# A minibinder against a plant importin domain

The starting design is a helical minibinder of 93 residues. It rests two helices on a largely helical surface of its target, an importin N-terminal domain-containing protein from Mesangiospermae.

Target sequence: MALSESDLPAIYSFLTNSLSGDENVRKPAEEALAQCESRPGFCSCLMEIIGAKHLANQVDVRLMASLYFKNSINRYWRKRRDSS

Starting design: QSKEEKLEIIIEQAIIIHEALKEADENDPEIQEEFLNLFSILAKMLFGESPEKREKAAKELMEKFKKANSPEEVEKALEEVMEKYGIKVEDLQ

Folding the sequences together gives this model.
Amino acid sequence: MALSESDLPAIYSFLTNSLSGDENVRKPAEEALAQCESRPGFCSCLMEIIGAKHLANQVDVRLMASLYFKNSINRYWRKRRDSS
Amino acid sequence: QSKEEKLEIIIEQAIIIHEALKEADENDPEIQEEFLNLFSILAKMLFGESPEKREKAAKELMEKFKKANSPEEVEKALEEVMEKYGIKVEDLQ
């Protein structure tokens, strides 16, 4: 169930909607992004959005993608520490 | 929009990827494969449509980032790869 290039439009829509001031638009998008965070390929999709030339002027969307990128890596890609 | 802005994005992503790489599970082959894909995308930002150069550069960036211990060393590694492949800021898209 890995995310791929075909999922880019949906992820872009979730990022755009997560910036909405309308709670009824924003909350479902935030929930959808949270469900994507642990899926393989999510970070690659986010990087494609961050680097897309046709989105270069959408600073807010790219900042949101960067935030989810960092959070996903921090939560699911880090090695577990062996604490005593 | 601007080529300077594109470079800023590339540097920003490189620093984030480096921080993540130093914290990642080196023994998880799925995680390591995903990092190589991230480095391939980073290389795509540098080279555009040259797939052969992208694959080599992605591997070189990953190796250099594993050795880097600071954002300054990450930027130097990025600059070294750009110089090796003849990439200037005006060549970025």
């Amino acid at each position: 169930m890995a995310l791929s290039e075909s999922d880019l439009p949906a992820i872009y829509s979730f990022l755009t909607n997560s910036l909405s001031g309308d709670e009824n638009v924003r909350k479902p998008a935030e929930e959808a992004l949270a469900q994507c965070e642990s899926r393989p390929g999510f970070c690659s999709c986010l990087m494609e959005i961050i680097g897309a030339k046709h989105l270069a002027n959408q600073v807010d969307v790219r900042l949101m993608a960067s935030l989810y990128f960092k959070n996903s890596i921090n939560r699911y890609w880090r090695k577990r520490r062996d604490s005593s | 929009q601007s080529k300077e802005e594109k470079l800023e994005i590339i540097i920003e992503q490189a620093i984030i990827i480096h921080e993540a790489l130093k914290e990642a599970d080196e023994n998880d082959p799925e995680i390591q494969e995903e990092f190589l894909n991230l480095f391939s995308i980073l290389a795509k930002m540098l080279f555009g449509e040259s797939p052969e150069k992208r694959e080599k550069a992605a591997k070189e960036l990953m190796e250099k980032f594993k050795k880097a211990n600071s954002p300054e060393e990450v930027e130097k590694a990025l600059e070294e790869v750009m110089e090796k492949y003849g990439i200037k800021v005006e060549d970025l898209q």

Binder helix 1 lies along target Met47, Ile50, Phe69 and Ile73 and reaches the loop at Arg78 and Lys79. Helix 2 covers target Met47 and Trp77 and makes polar contacts with Gly41, Ser44 and Glu48.

No experiment supports these structures or outcomes; all are computed predictions. Each trial mutates the working design, the best binder so far.

## The surface around target Met47 and Phe69

Problem 1. What does Q13L, in helix 1, do?

Solution. Predicted affinity is higher, and Q13L enters the working design. Glutamine rests against target Ile50, while leucine touches both Ile50 and Met47. A hydrocarbon side chain probably suits this greasy patch better than a polar amide.

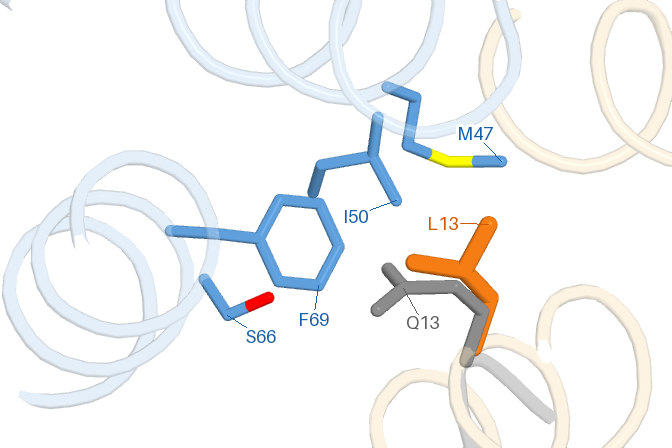
Q13L, with the old side chain gray, the new one orange, and target Met47, Ile50, Ser66 and Phe69 blue. These views use one predicted model apiece and draw its polar contacts as dashes; only those that persist from model to model count as bonds in the text.

Problem 2. How does L42V, in helix 2, fare?

Solution. It lowers predicted affinity, so Leu42 stays. Leucine sits against target Met47, which the shorter valine only grazes, and binder Leu13 trades Met47 for target Phe69. Poorer coverage of the methionine may explain the loss.

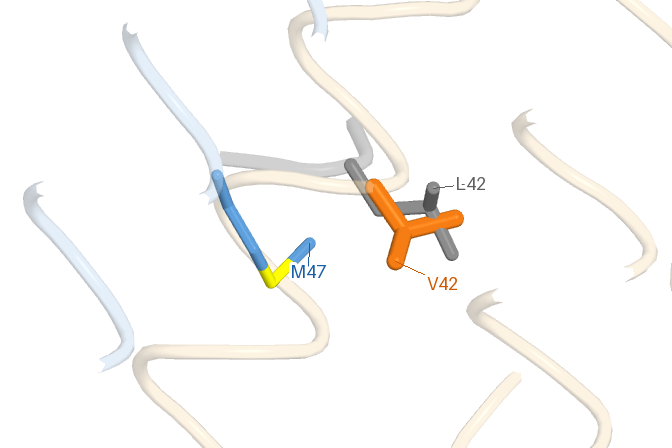
L42V beside target Met47.

Problem 3. What follows from L38G, in helix 2?

Solution. Predicted affinity is far lower. Binder Leu38 nestles among target Cys43, Ser44, Met47, Phe69 and Trp77, whereas the variant cannot be placed reliably. Glycine presumably leaves a cavity and may also loosen the helix.

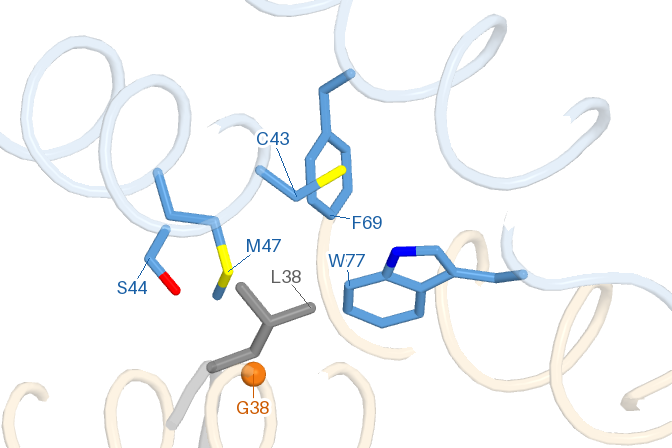
L38G amid target Cys43, Ser44, Met47, Phe69 and Trp77.

Problem 4. What is the effect of I41F, in helix 2?

Solution. The variant has lower predicted affinity. Phenylalanine meets the same target residues as isoleucine: Ser44, Met47 and Glu48. However, binder Leu42 loses target Met47 and binder Asp25 loses target Lys79, suggesting that the ring disturbs the wider fit.

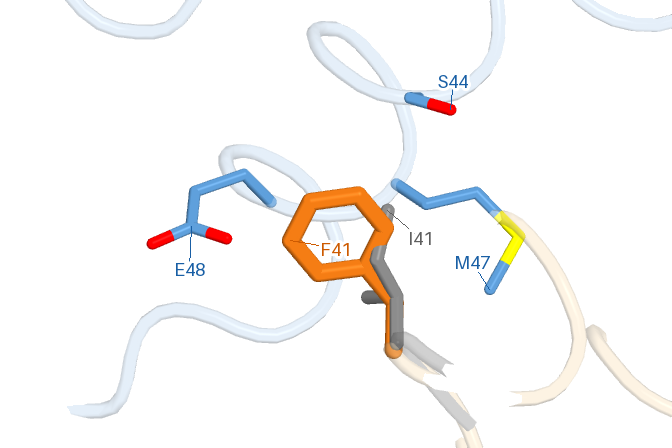
I41F against target Ser44, Met47 and Glu48.

Problem 5. How does A20M, in helix 1, compare?

Solution. Predicted affinity drops. Alanine touches target Ile73, and methionine adds Phe69 and Trp77. Other contacts form too, but binder Leu38 loses target Phe69 and binder Asp25 loses target Lys79. The longer chain may compete for space that is already well used.

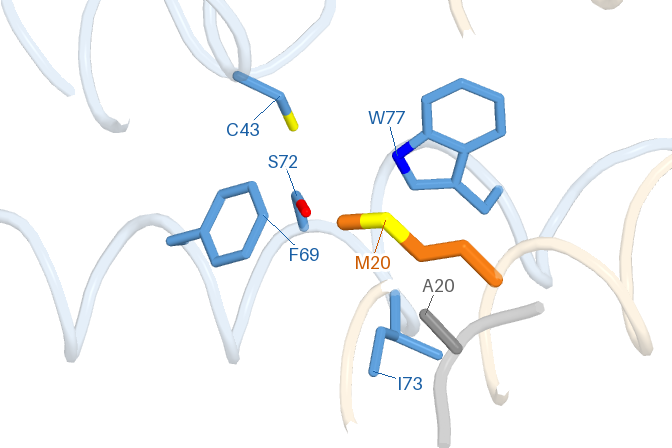
A20M near target Phe69, Ile73 and Trp77.

Problem 6. What happens with L13M, in helix 1?

Solution. Predicted affinity is lower, and Leu13 is kept. Both side chains touch target Met47 and Ile50, so the contacts do not explain the difference. Methionine's flexibility may make it costlier to hold in place.

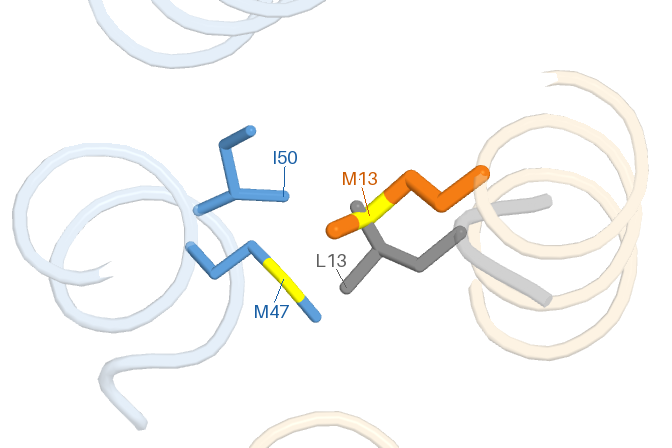
L13M beside target Met47 and Ile50.

Problem 7. What does L42P do in helix 2?

Solution. It sends predicted affinity far lower. Where leucine leans on target Met47, the proline variant has no dependable bound arrangement. Proline lacks the backbone NH needed for helical hydrogen bonding, so it probably distorts the helix as well as shortening the side chain.

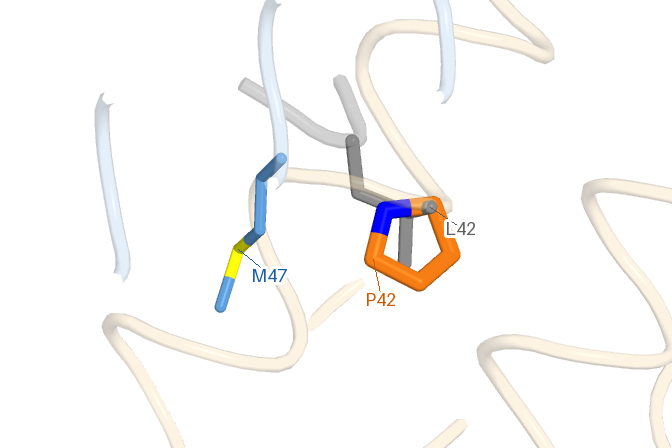
L42P next to target Met47.

Problem 8. How does I9F, in helix 1, fare?

Solution. Predicted affinity comes out lower. Isoleucine contacts target Arg62, and phenylalanine adds Ile50. Binder Met45 gains target Met47 as binder Leu13 loses it, and binder Asp25 parts from target Lys79. The rearrangement seems to cost more than the ring gains.

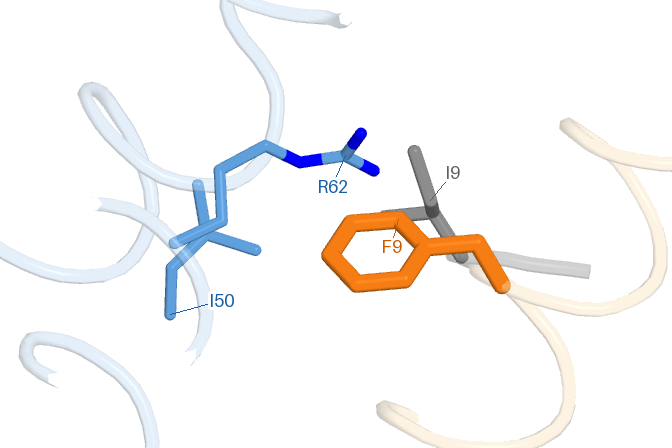
I9F with target Ile50 and Arg62.

## Binder helices 2 and 3

Problem 9. What comes of I31L/N37S, both in helix 2?

Solution. The pair raises predicted affinity and joins the working design. Leucine, like isoleucine, lies against target Trp77. Serine only brushes target Ser44, as asparagine does by this stage, while binder Leu13 gains target Phe69. The fit may be subtly better, but neither mutation can be credited alone.

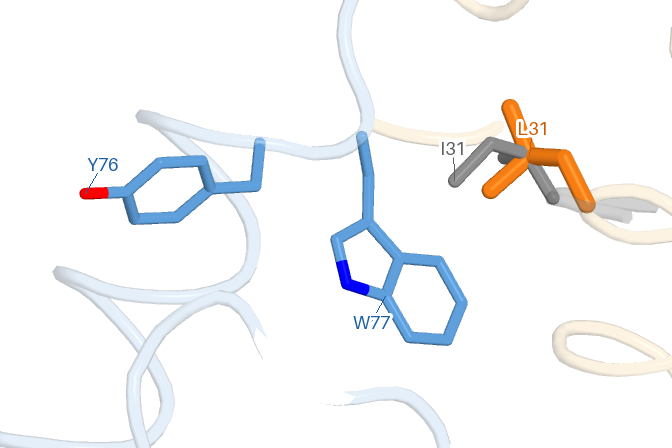
I31L beside target Tyr76 and Trp77.

Problem 10. What is the effect of M62F, in helix 3?

Solution. Predicted affinity is higher, and M62F is carried forward. Neither side chain has a lasting contact with the target, although binder Ser37 now hydrogen-bonds to target Ser44. The benefit is probably indirect, perhaps through packing within the binder.

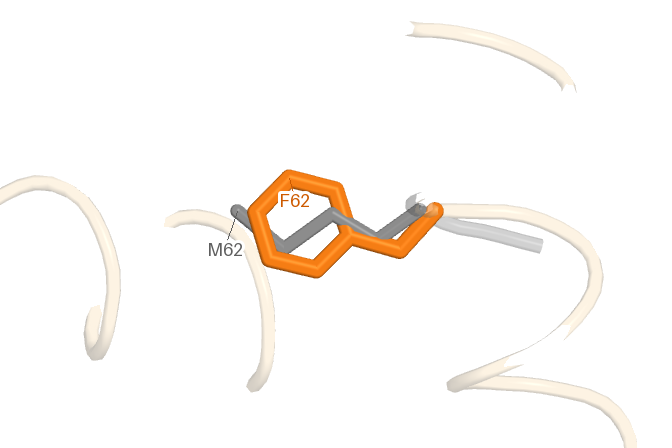
M62F, with no target residue near enough to draw.

## Polar contacts and their nonpolar neighbours

Problem 11. How does E34W/K44A, in helix 2, compare?

Solution. Predicted affinity falls steeply. Binder Glu34 touches target Pro40 and Trp77 and hydrogen-bonds to the Gly41 backbone, while binder Lys44 forms a salt bridge with target Glu48. The variant finds no reliable placement. Removing both polar groups is a plausible cause, as is tryptophan's bulk, but the effects cannot be separated.

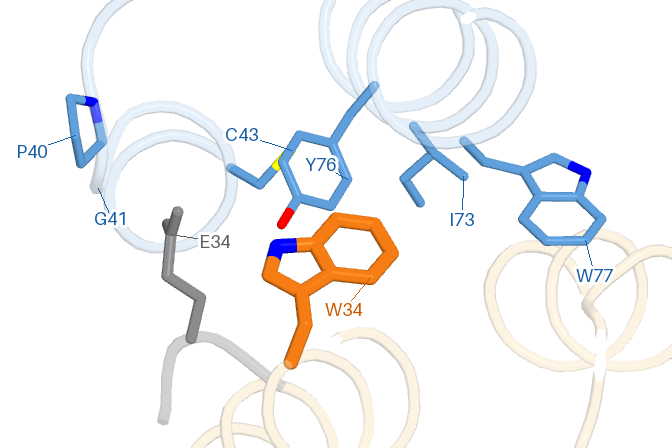
E34W near target Pro40, Gly41 and Trp77.

Problem 12. What does E23Y/A24L do where helix 1 meets a loop?

Solution. Predicted affinity is much lower. Binder Glu23 touches target Arg78 and shares a backbone hydrogen bond with target Lys79. Tyrosine loses that bond, though it hydrogen-bonds to Arg78 and adds target Ile73, Trp77 and Arg81. Position 24 hardly reaches the target either way, and binder Asp28 gains a salt bridge with target Arg80. The new contacts may come at the price of a poorer fit to the target loop.

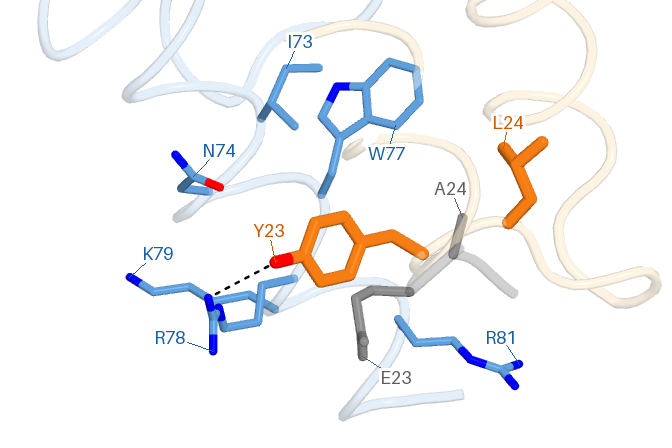
E23Y/A24L by target Ile73, Trp77, Arg78, Lys79 and Arg81.

Problem 13. What follows from I41Y, in helix 2?

Solution. The result is far lower predicted affinity. Tyrosine keeps target Met47 and Glu48 but loses Ser44. Binder Leu13 and Ile17 leave target Phe69, and binder Glu23 loses its backbone bond. As with phenylalanine, an aromatic ring here appears too bulky.

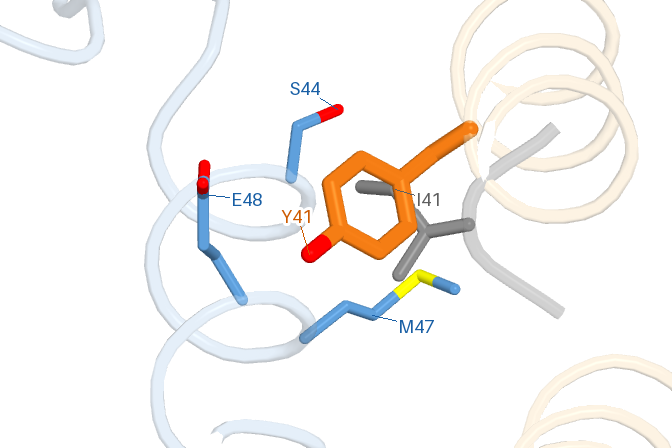
I41Y against target Ser44, Met47 and Glu48.

Problem 14. How does E34S/K44H, in helix 2, fare?

Solution. Predicted affinity is far lower, and no trustworthy complex emerges. Serine is probably too short to replace glutamate's bond to target Gly41, and mostly neutral histidine is a poor substitute for lysine opposite target Glu48. Either change, or both, could be responsible.

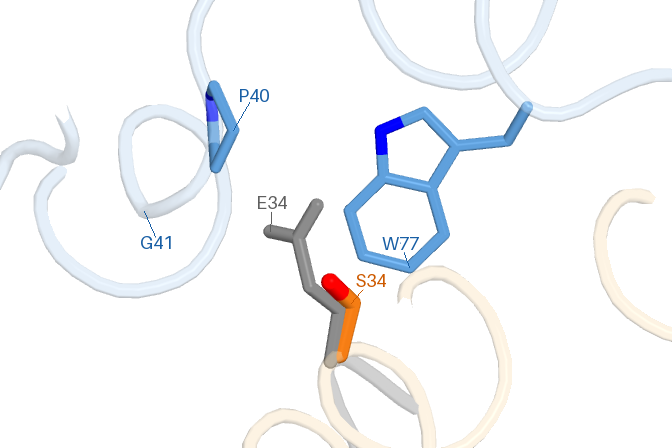
E34S laid onto the earlier design's pose, near target Pro40, Gly41 and Trp77.

Problem 15. What happens with I16W, in helix 1?

Solution. It lowers predicted affinity sharply. Tryptophan keeps isoleucine's contacts with target Phe69 and Lys70 and adds Ser66, but binder Leu13 and Ile17 both lose Phe69. The large indole may hold its neighbours off the surface.

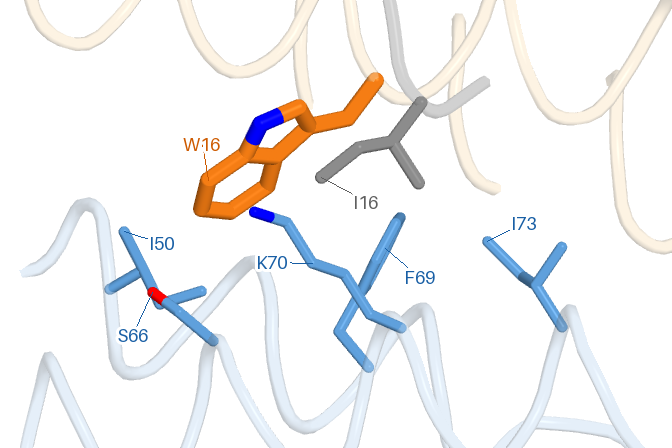
I16W beside target Ser66, Phe69 and Lys70.

Problem 16. What comes of I17N/E34D, spanning helices 1 and 2?

Solution. Predicted affinity ends up far lower, and the binder's position becomes uncertain. Asparagine puts an amide where isoleucine lay against hydrophobic target Met47 and Phe69. Aspartate keeps glutamate's charge but has less reach toward target Gly41. Either could account for the loss.

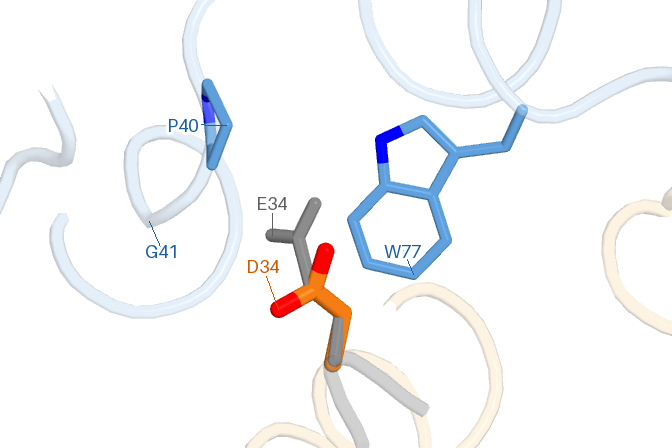
E34D overlaid on the earlier design's pose, with target Pro40, Gly41 and Trp77.

Problem 17. What does the charge reversal E23K do in helix 1?

Solution. Predicted affinity is essentially unchanged, and the working design keeps Glu23. Lysine brings a like charge near target Arg78, where glutamate rested, yet the backbone hydrogen bond to target Lys79 survives. That bond may matter more than the side chain's charge.

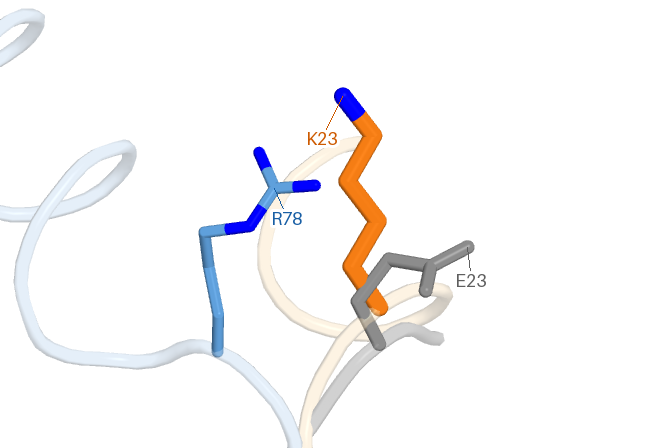
E23K next to target Arg78.

## Around target Trp77

Problem 18. How does L31G, in helix 2, compare?

Solution. Predicted affinity is much lower. Leucine covers part of target Trp77, whereas glycine makes no lasting target contact, although binder Ile16 gains target Ile73. Lost hydrophobic packing and a more flexible helix are both likely causes.

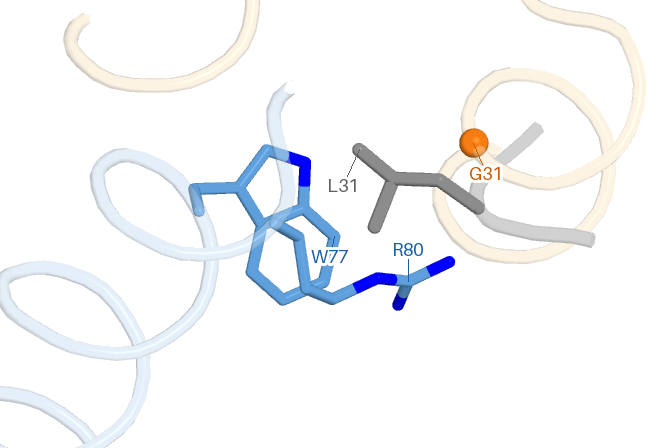
L31G near target Trp77 and Arg80.

Problem 19. What is the effect of L38A, in helix 2?

Solution. It gives far lower predicted affinity. Alanine retains target Met47 and Trp77 but loses Cys43, Ser44 and Phe69, while target Ile73 passes from binder Ala20 to Ile16. Since alanine favors helices, the losses with both alanine and glycine point to a need for leucine's volume.

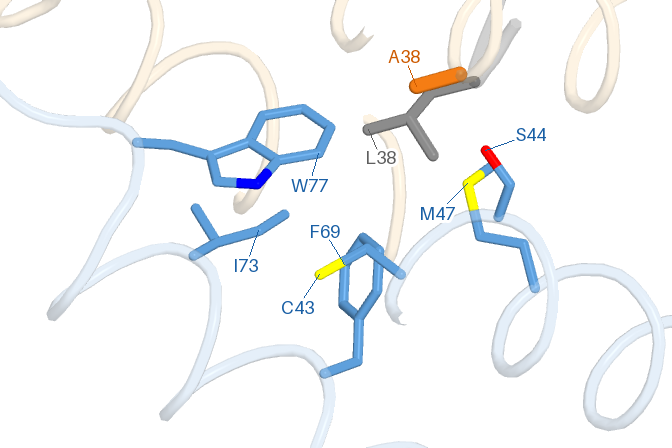
L38A amid target Cys43, Ser44, Met47, Phe69 and Trp77.

## The whole interface

The best design carries Q13L/I31L/N37S/M62F. Its predicted affinity is far higher than the starting design's, and its interface is modelled with confidence.

Final design: QSKEEKLEIIIELAIIIHEALKEADENDPELQEEFLSLFSILAKMLFGESPEKREKAAKELFEKFKKANSPEEVEKALEEVMEKYGIKVEDLQ

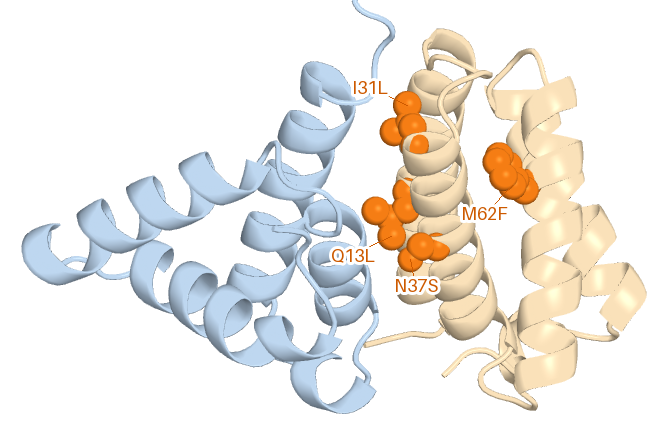
The final complex, with the target pale blue, the binder pale orange and side chains that differ from the start as orange spheres.

The predictions favor a closely fitted aliphatic face over target Met47, Ile50, Phe69 and Trp77. Binder Leu38 sits at its centre, with Leu31 on the tryptophan and Leu42 on the methionine. At binder position 13, leucine outperforms glutamine and methionine. Isoleucine suits positions 16 and 41, and small alanine suits 20. Binder Ile17 also belongs to this face, though it is never mutated alone, and Phe62 appears to help from outside the interface.

At the edges, the predictions favor keeping binder Glu34 by the target Gly41 backbone and binder Lys44 opposite target Glu48, although this evidence, like that for binder Ser37, comes from paired mutations. Binder position 23 accepts glutamate or lysine, both of which preserve the backbone bond to target Lys79.

The predictions argue against shrinking binder positions 31, 38 or 42, putting glycine or proline in helix 2, and adding bulk at 9, 16, 20 or 41, where larger side chains cost other residues their contacts.